Mutations in a minibinder against an SMI1/KNR4 family protein

The target is an SMI1/KNR4 family protein from Bacillota.

Target sequence: MFEDLDKFIAENPEEVLVTGGWTDDKVSELEKQLGIAFREEVKIFMRKYGVLMGYGVEIAACGRNGYSRFVEATLRFRKNGLEKKYIVIEGDGELAYCLNNETGEIVNWGLDNLEVYPEAGSLESFVLAQLEEGKMNW

Starting binder sequence: NKPPIDPPKVIAFLRHLVNKARSPKATADTKRKARRDIRSTLGEVGEELFNEIIRELPEAYEVARQQ

In silico complex, binder last:
Amino acid sequence: MFEDLDKFIAENPEEVLVTGGWTDDKVSELEKQLGIAFREEVKIFMRKYGVLMGYGVEIAACGRNGYSRFVEATLRFRKNGLEKKYIVIEGDGELAYCLNNETGEIVNWGLDNLEVYPEAGSLESFVLAQLEEGKMNW
Amino acid sequence: NKPPIDPPKVIAFLRHLVNKARSPKATADTKRKARRDIRSTLGEVGEELFNEIIRELPEAYEVARQQ
């Protein structure tokens, strides 16, 4: 899983850093904090990459210091009405890019109209699209 | 208990970010993202690698503190 992302990382070794994986116990702790069981690809991303940075993209799934933006951002957007099935993987204070934990698809959801729009078919394709755009504009 | 991050790889990554954060041709948003990722990287390394970074690339710490 994540073969295309692994290829991108290998081809860009000085511009992309992954911090490295995290334990199953830590992943389970984050599931408890969100009150949902993560999809397998989410757990694999946390264990395999942890925090991925490159070309101005930062996907902070699970840091070595225990911080998870996935958890922090999801809890923050839930206070504004985001449904519990969504995990926020990227965004700012007003727009969330979310993984639908039921389908694996990526959507966007904004505080401006509180509606869900399609973004990408998978976590991998979303992260790659972000990295490719970042590389183009870096 | 986690494997250490490869020190030469981290230092090379940070050097590229410092160069981007200092580039007169980079947008303000790009520079901000570079500084953010320097800070994130410094927060992810252990004490030993952090001390090596401060010794080998002190400008990373200086740039990370800029707004």
């Amino acid at each position: 899983m994540f073969e295309d992302l692994d290829k991108f990382i290998a081809e860009n070794p000085e511009e992309v850093l992954v911090t490295g994986g995290w334990t199953d116990d830590k992943v389970s702790e984050l599931e408890k904090q969100l009150g949902i069981a993560f999809r397998e690809e989410v757990k694999i991303f946390m264990r395999k990459y942890g925090v991925l940075m490159g070309y101005g993209v930062e996907i902070a799934a699970c840091g070595r210091n225990g911080y998870s933006r996935f958890v922090e951002a999801t809890l923050r957007f839930r206070k504004n009405g985001l449904e519990k099935k969504y995990i926020v993987i990227e965004g700012d204070g007003e727009l969330a890019y979310c993984l639908n934990n039921e389908t694996g698809e990526i959507v966007n959801w904004g505080l401006d109209n509180l509606e869900v729009y399609p973004e990408a078919g998978s976590l991998e394709s979303f992260v790659l699209a972000q990295l490719e755009e970042g590389k183009m504009n870096w | 208990n986690k494997p250490p991050i490869d020190p030469p790889k981290v230092i090379a990554f940070l050097r590229h970010l410092v160069n981007k954060a200092r580039s007169p041709k980079a947008t303000a948003d790009t520079k901000r993202k570079a500084r953010r990722d320097i800070r994130s990287t410094l927060g992810e390394v252990g004490e030993e690698l952090f001390n090596e970074i401060i010794r080998e690339l002190p400008e990373a710490y200086e740039v990370a503190r800029q707004q």

All structures and changes in binding described here come from prediction, not from experiment.

The first mutant, R36->F, is predicted to destabilize the complex severely. In the starting design, R36 on the binder's second helix forms a salt bridge with target E58 and a hydrogen bond to the backbone of target G56. Phenylalanine can make neither, which may explain why the model cannot place the mutant reliably. The starting design remains the incumbent, the best design so far.

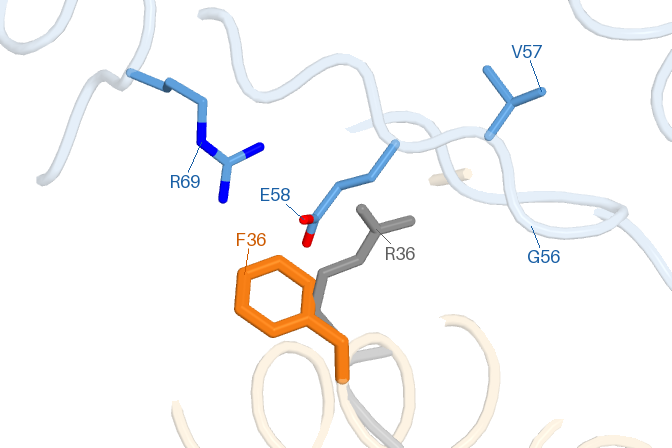
R36->F overlaid on the earlier pose near target G56, E58 and R69, with the old side chain gray, the new one orange and target residues blue. These views use one predicted model apiece and draw its polar contacts as dashes; the description keeps to bonds found in a majority of the models.

S40->D, one turn further along, also brings a large predicted loss. The binder's serine hydrogen bonds to target E58, whereas aspartate would confront that carboxylate with another negative charge. Repulsion is a plausible cause, although no dependable structure emerges to confirm it.

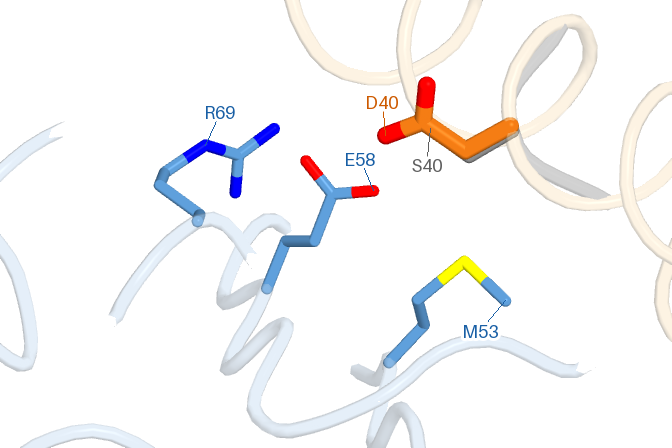
S40->D overlaid on the earlier pose near target M53, E58 and R69.

With F13->R, the modelled interaction gets much weaker. F13, on the binder's first helix, rests against target E15, V16, L17 and M53. The mutant's placement is uncertain, but this largely nonpolar patch probably suits a phenyl ring better than a charged group.

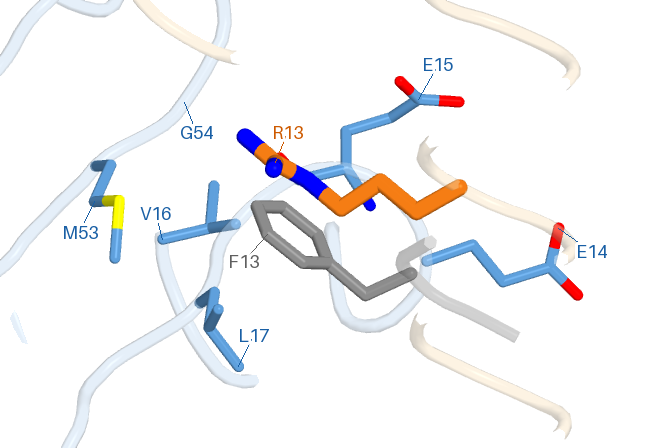
F13->R beside target E15, V16, L17 and M53.

The double mutant F13->Y and K33->R is inferior by the score. The binder's tyrosine retains target E15, V16 and L17 but loses M53, while its new arginine keeps the lysine's contact with target G56 and adds a hydrogen bond to that backbone. The hydroxyl may fit poorly near the methionine, but the two effects cannot be separated.

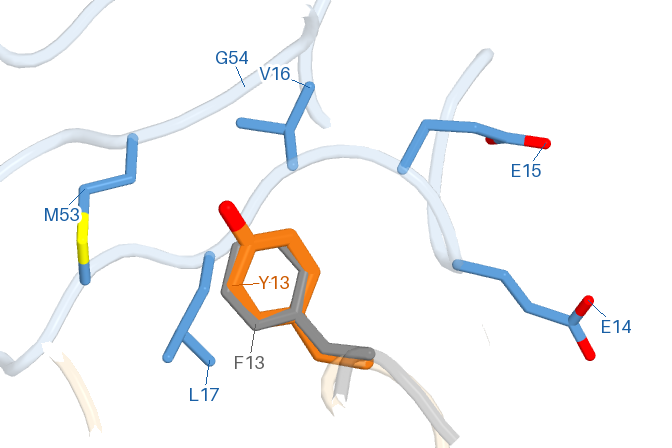
F13->Y beside target E15, V16, L17 and M53.

Combining K33->H with R36->E makes the binder far less likely to bind, by the model. Binder K33 lies against target G56, and R36 pairs with target E58. The mutant has no trustworthy placement. Reversing the charge beside E58 is a reasonable suspect, though the histidine may contribute.

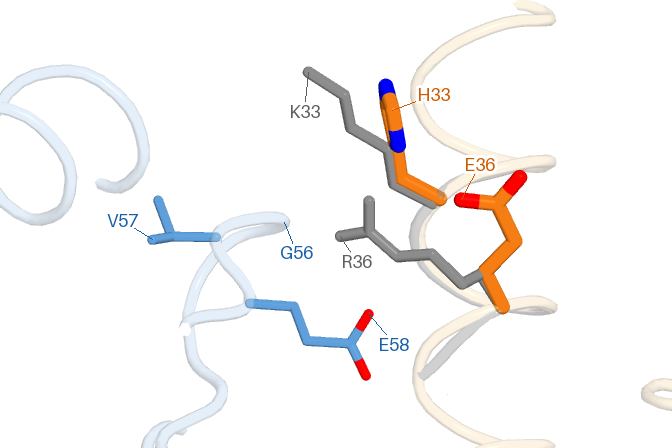
R36->E and K33->H overlaid on the earlier pose near target G56, V57 and E58.

P3->L together with K20->Y is predicted to destabilize the complex greatly. P3, in the binder's N-terminal loop, makes a backbone hydrogen bond to target R64, and binder K20 lies along target W138 and bonds to its backbone. Leucine might loosen the loop, and tyrosine lacks the lysine's flexible reach, but the model settles on no arrangement and neither mutation can be singled out.

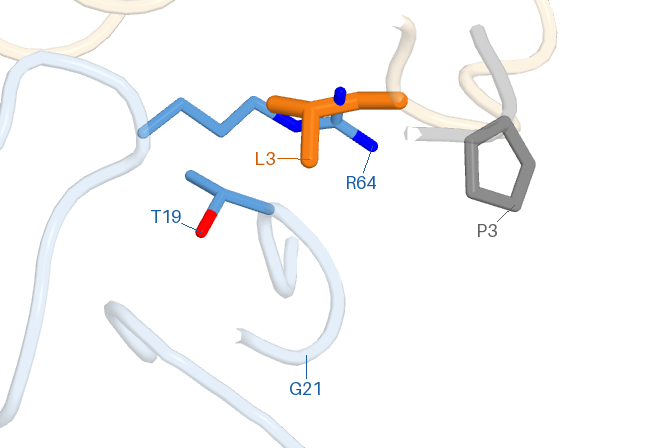
P3->L overlaid on the earlier pose near target T19, G21 and R64.

D37->H yields a clear predicted gain. The aspartate, on the binder's second helix, touches target M53 but sits close to the like charge of target E58. Histidine instead fits against target M53, G54, G56, V57 and E58, with hydrogen bonds to both glycine backbones and to E58. Binder A34 also reaches target W138, while R36 gives up its bond to G56. The gain probably comes from replacing a repulsive charge with a ring that both fills the site and bonds to it. This mutant becomes the incumbent.

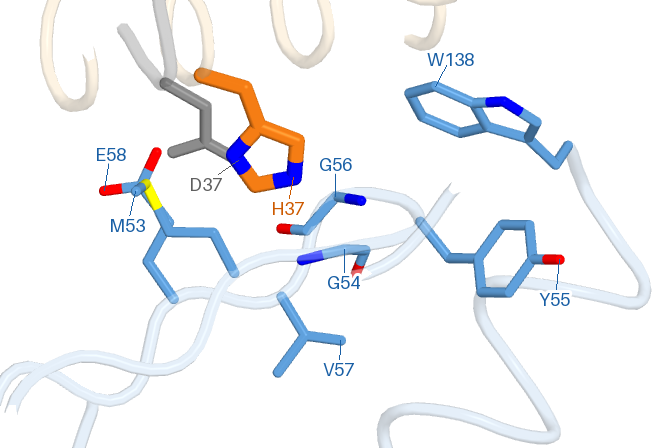
D37->H among target M53, G54, G56, V57 and E58.

G43->F leaves the modelled interaction essentially unchanged. The backbone at this position in the binder's second helix still hydrogen bonds to target N65, and the new ring meets target Y67. That extra contact appears to be worth little alone, and the mutation is not kept.

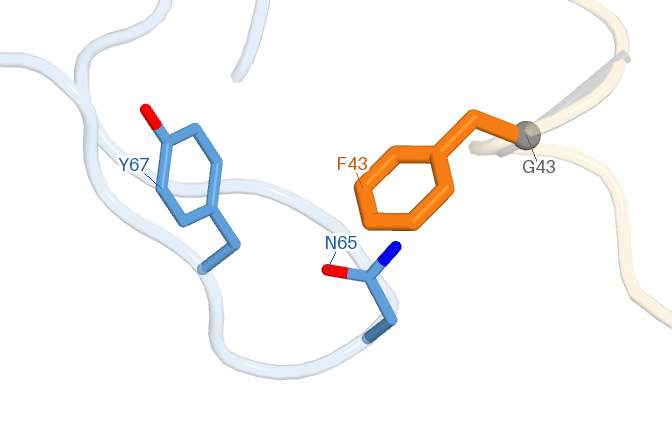
G43->F beside target N65 and Y67.

Pairing G43->F with E56->Q likewise gives neither a predicted gain nor a loss. The ring again meets target Y67, but the backbone bond to N65 disappears. Binder position 56 makes no lasting contact as either residue. New hydrogen bonds from binder K9 to the target V16 backbone and from binder S40 to target R69 bring no net benefit, so the incumbent stands.

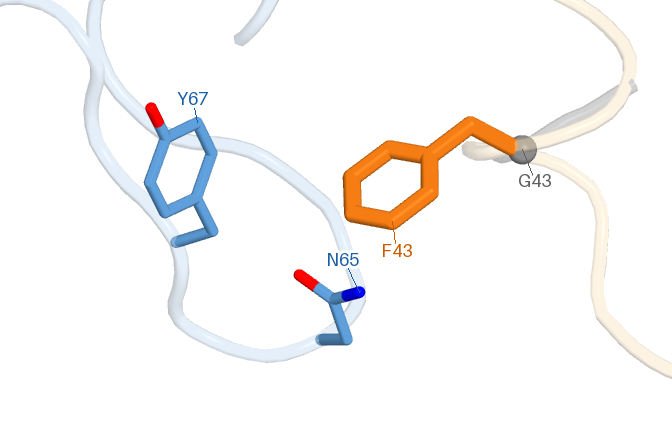
G43->F, from the mutant with E56->Q, beside target N65 and Y67.

P4->S is level with the incumbent by the score and is set aside. The binder's proline only grazes target R64, and serine makes no persistent contact. Binder K2 loses target W22 and R64, and P3 loses its bond to R64, which suggests that these loop contacts contribute little.

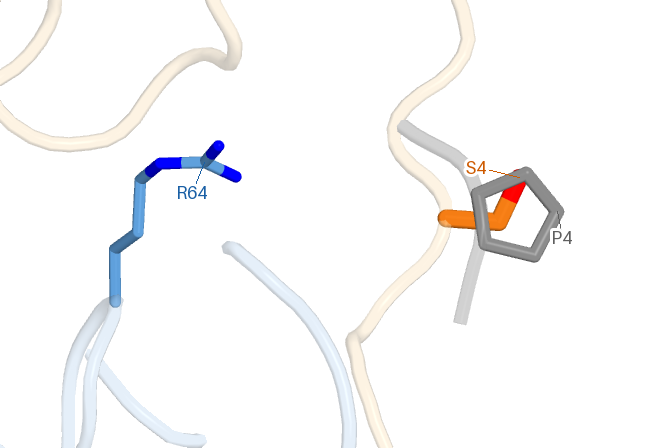
P4->S near target R64.

The mutant carrying G43->F and V45->Y is superior by the score. Binder F43 meets target Y67 and keeps the backbone bond to N65. Valine at position 45 has no stable contact, whereas the longer tyrosine reaches target T19 and R64, offering a flat face to the arginine. Binder E48 gains a salt bridge with R64 and P3 meets target G20, while V10 loses target L17. Since G43->F alone is neutral, the tyrosine probably supplies the gain, though it may need the phenylalanine alongside. Both mutations join H37 in the new incumbent.

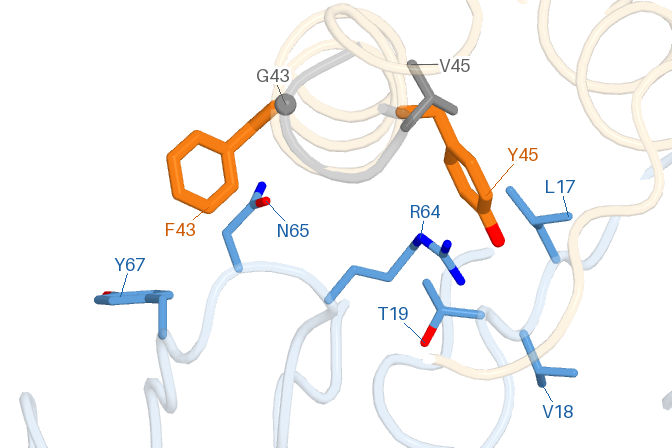
G43->F and V45->Y beside target T19, R64, N65 and Y67.

E44->Q makes no appreciable difference to predicted binding and is not adopted. Like the glutamate, the binder's glutamine touches target T19 and bonds to the backbone of target R64, although it loses G63. A few contacts elsewhere lapse, including the bond from binder H37 to target E58. Hydrogen bonding seems to matter more than charge at position 44.

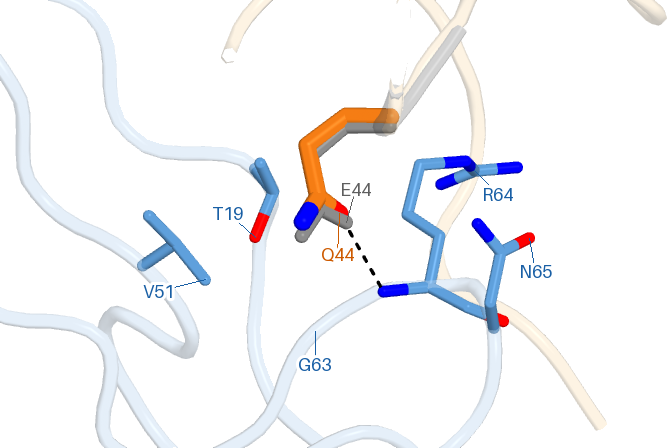
E44->Q beside target T19, G63 and R64.

The modelled interaction gets weaker with K9->P and K20->W. Binder K9 bonds to the backbone of target P13 and lies against target L17, which proline only brushes. Tryptophan at binder position 20 keeps contact with target W138 but trades the bond to its backbone for one to target E15. Binder L17 also loses W138, and H37 loses its bond to target G54, while K2 gains one to the target R64 backbone. Proline may disturb the first helix, or tryptophan may crowd W138; either could account for the loss.

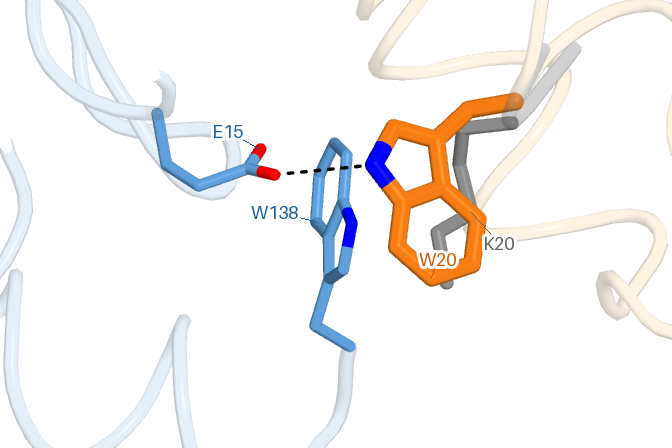
K20->W beside target E15 and W138.

R36->G leaves the binder about as likely to bind, by the model, and the incumbent is retained. By now binder R36 touches target E58 without a salt bridge and sits near the like charge of target R69. Glycine gives up both the contact and the repulsion, and binder H37 also loses touch with E58. The contrast with R36->F may mean that the arginine matters less once H37 anchors this region, or that a bulky ring is harder to accommodate than no side chain.

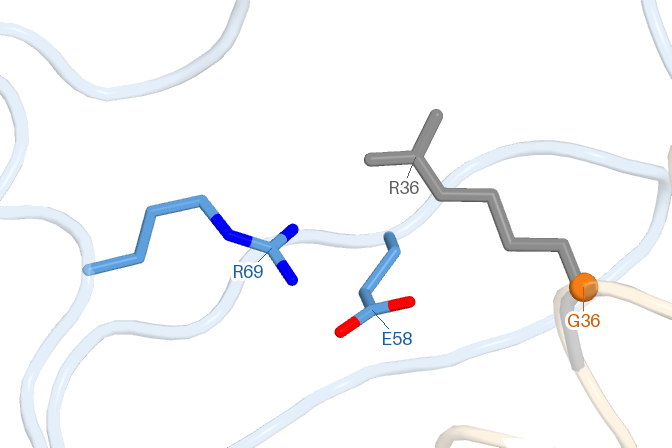
R36->G near target E58 and R69.

F43->Y is predicted neither to stabilize nor to destabilize the complex, and is not kept. The binder's tyrosine preserves the backbone bond to target N65 and the contact with target Y67. It also leans against N65, to which binder K2 now bonds. The position appears tolerant of either ring.

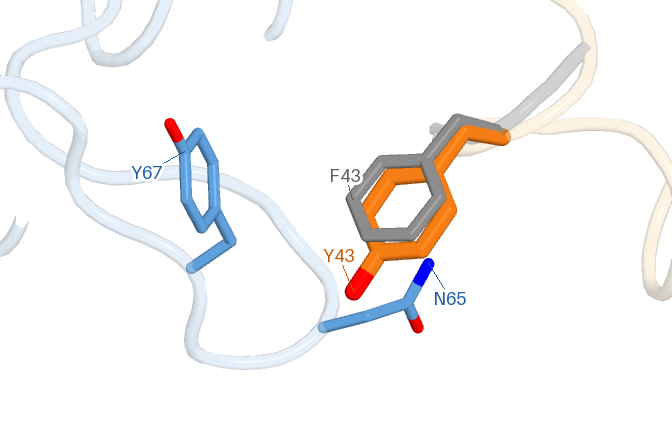
F43->Y beside target N65 and Y67.

Combining F43->Y with E48->I again ties with the incumbent by the score. The tyrosine behaves as before, while isoleucine abolishes the salt bridge from binder position 48 to target R64. Binder K2 bonds to target N65 and the R64 backbone. Because F43->Y alone is neutral, the salt bridge looks dispensable, unless these new bonds compensate for it.

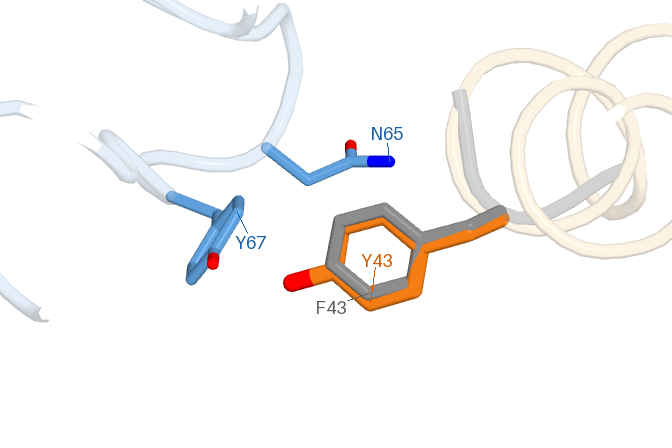
F43->Y, from the mutant with E48->I, beside target N65 and Y67.

The best design overall therefore carries D37->H, G43->F and V45->Y. It is far superior to the starting design by the score, and its interface is predicted with confidence.

Final binder sequence: NKPPIDPPKVIAFLRHLVNKARSPKATADTKRKARRHIRSTLFEYGEELFNEIIRELPEAYEVARQQ

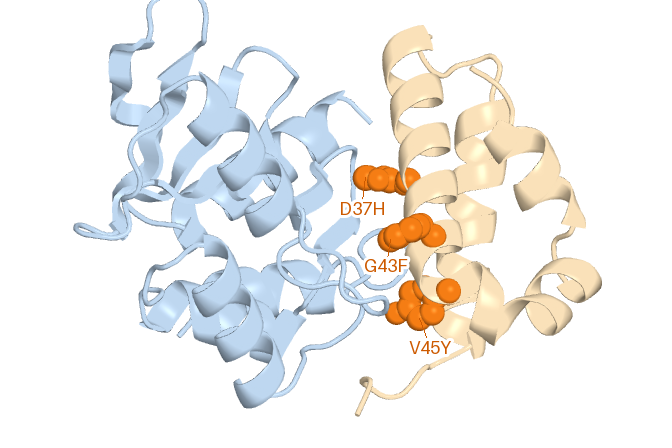
The final complex, with the target pale blue, the binder pale orange and the side chains that differ from the start as orange spheres.

For this target, the predictions favor histidine at binder position 37, where it fits the stretch from target M53 to E58 and bonds to glycine backbones. They also favor phenylalanine at 13 against target V16, L17 and M53, and tyrosine at 45 against target T19 and R64, so far tested only with a ring at 43. Serine at binder position 40 suits target E58, and either glutamate or glutamine serves at 44. The lysines at 9 and 20, which bond to the target backbone, are worth keeping, although the evidence comes only from double mutants. Binder positions 4, 43, 48 and 56 appear permissive, and 36 accepts glycine in the improved design. The predictions argue against acidic side chains near target E58, at binder positions 37, 40 and probably 36, against arginine at 13, and, in the starting design at least, against phenylalanine at 36.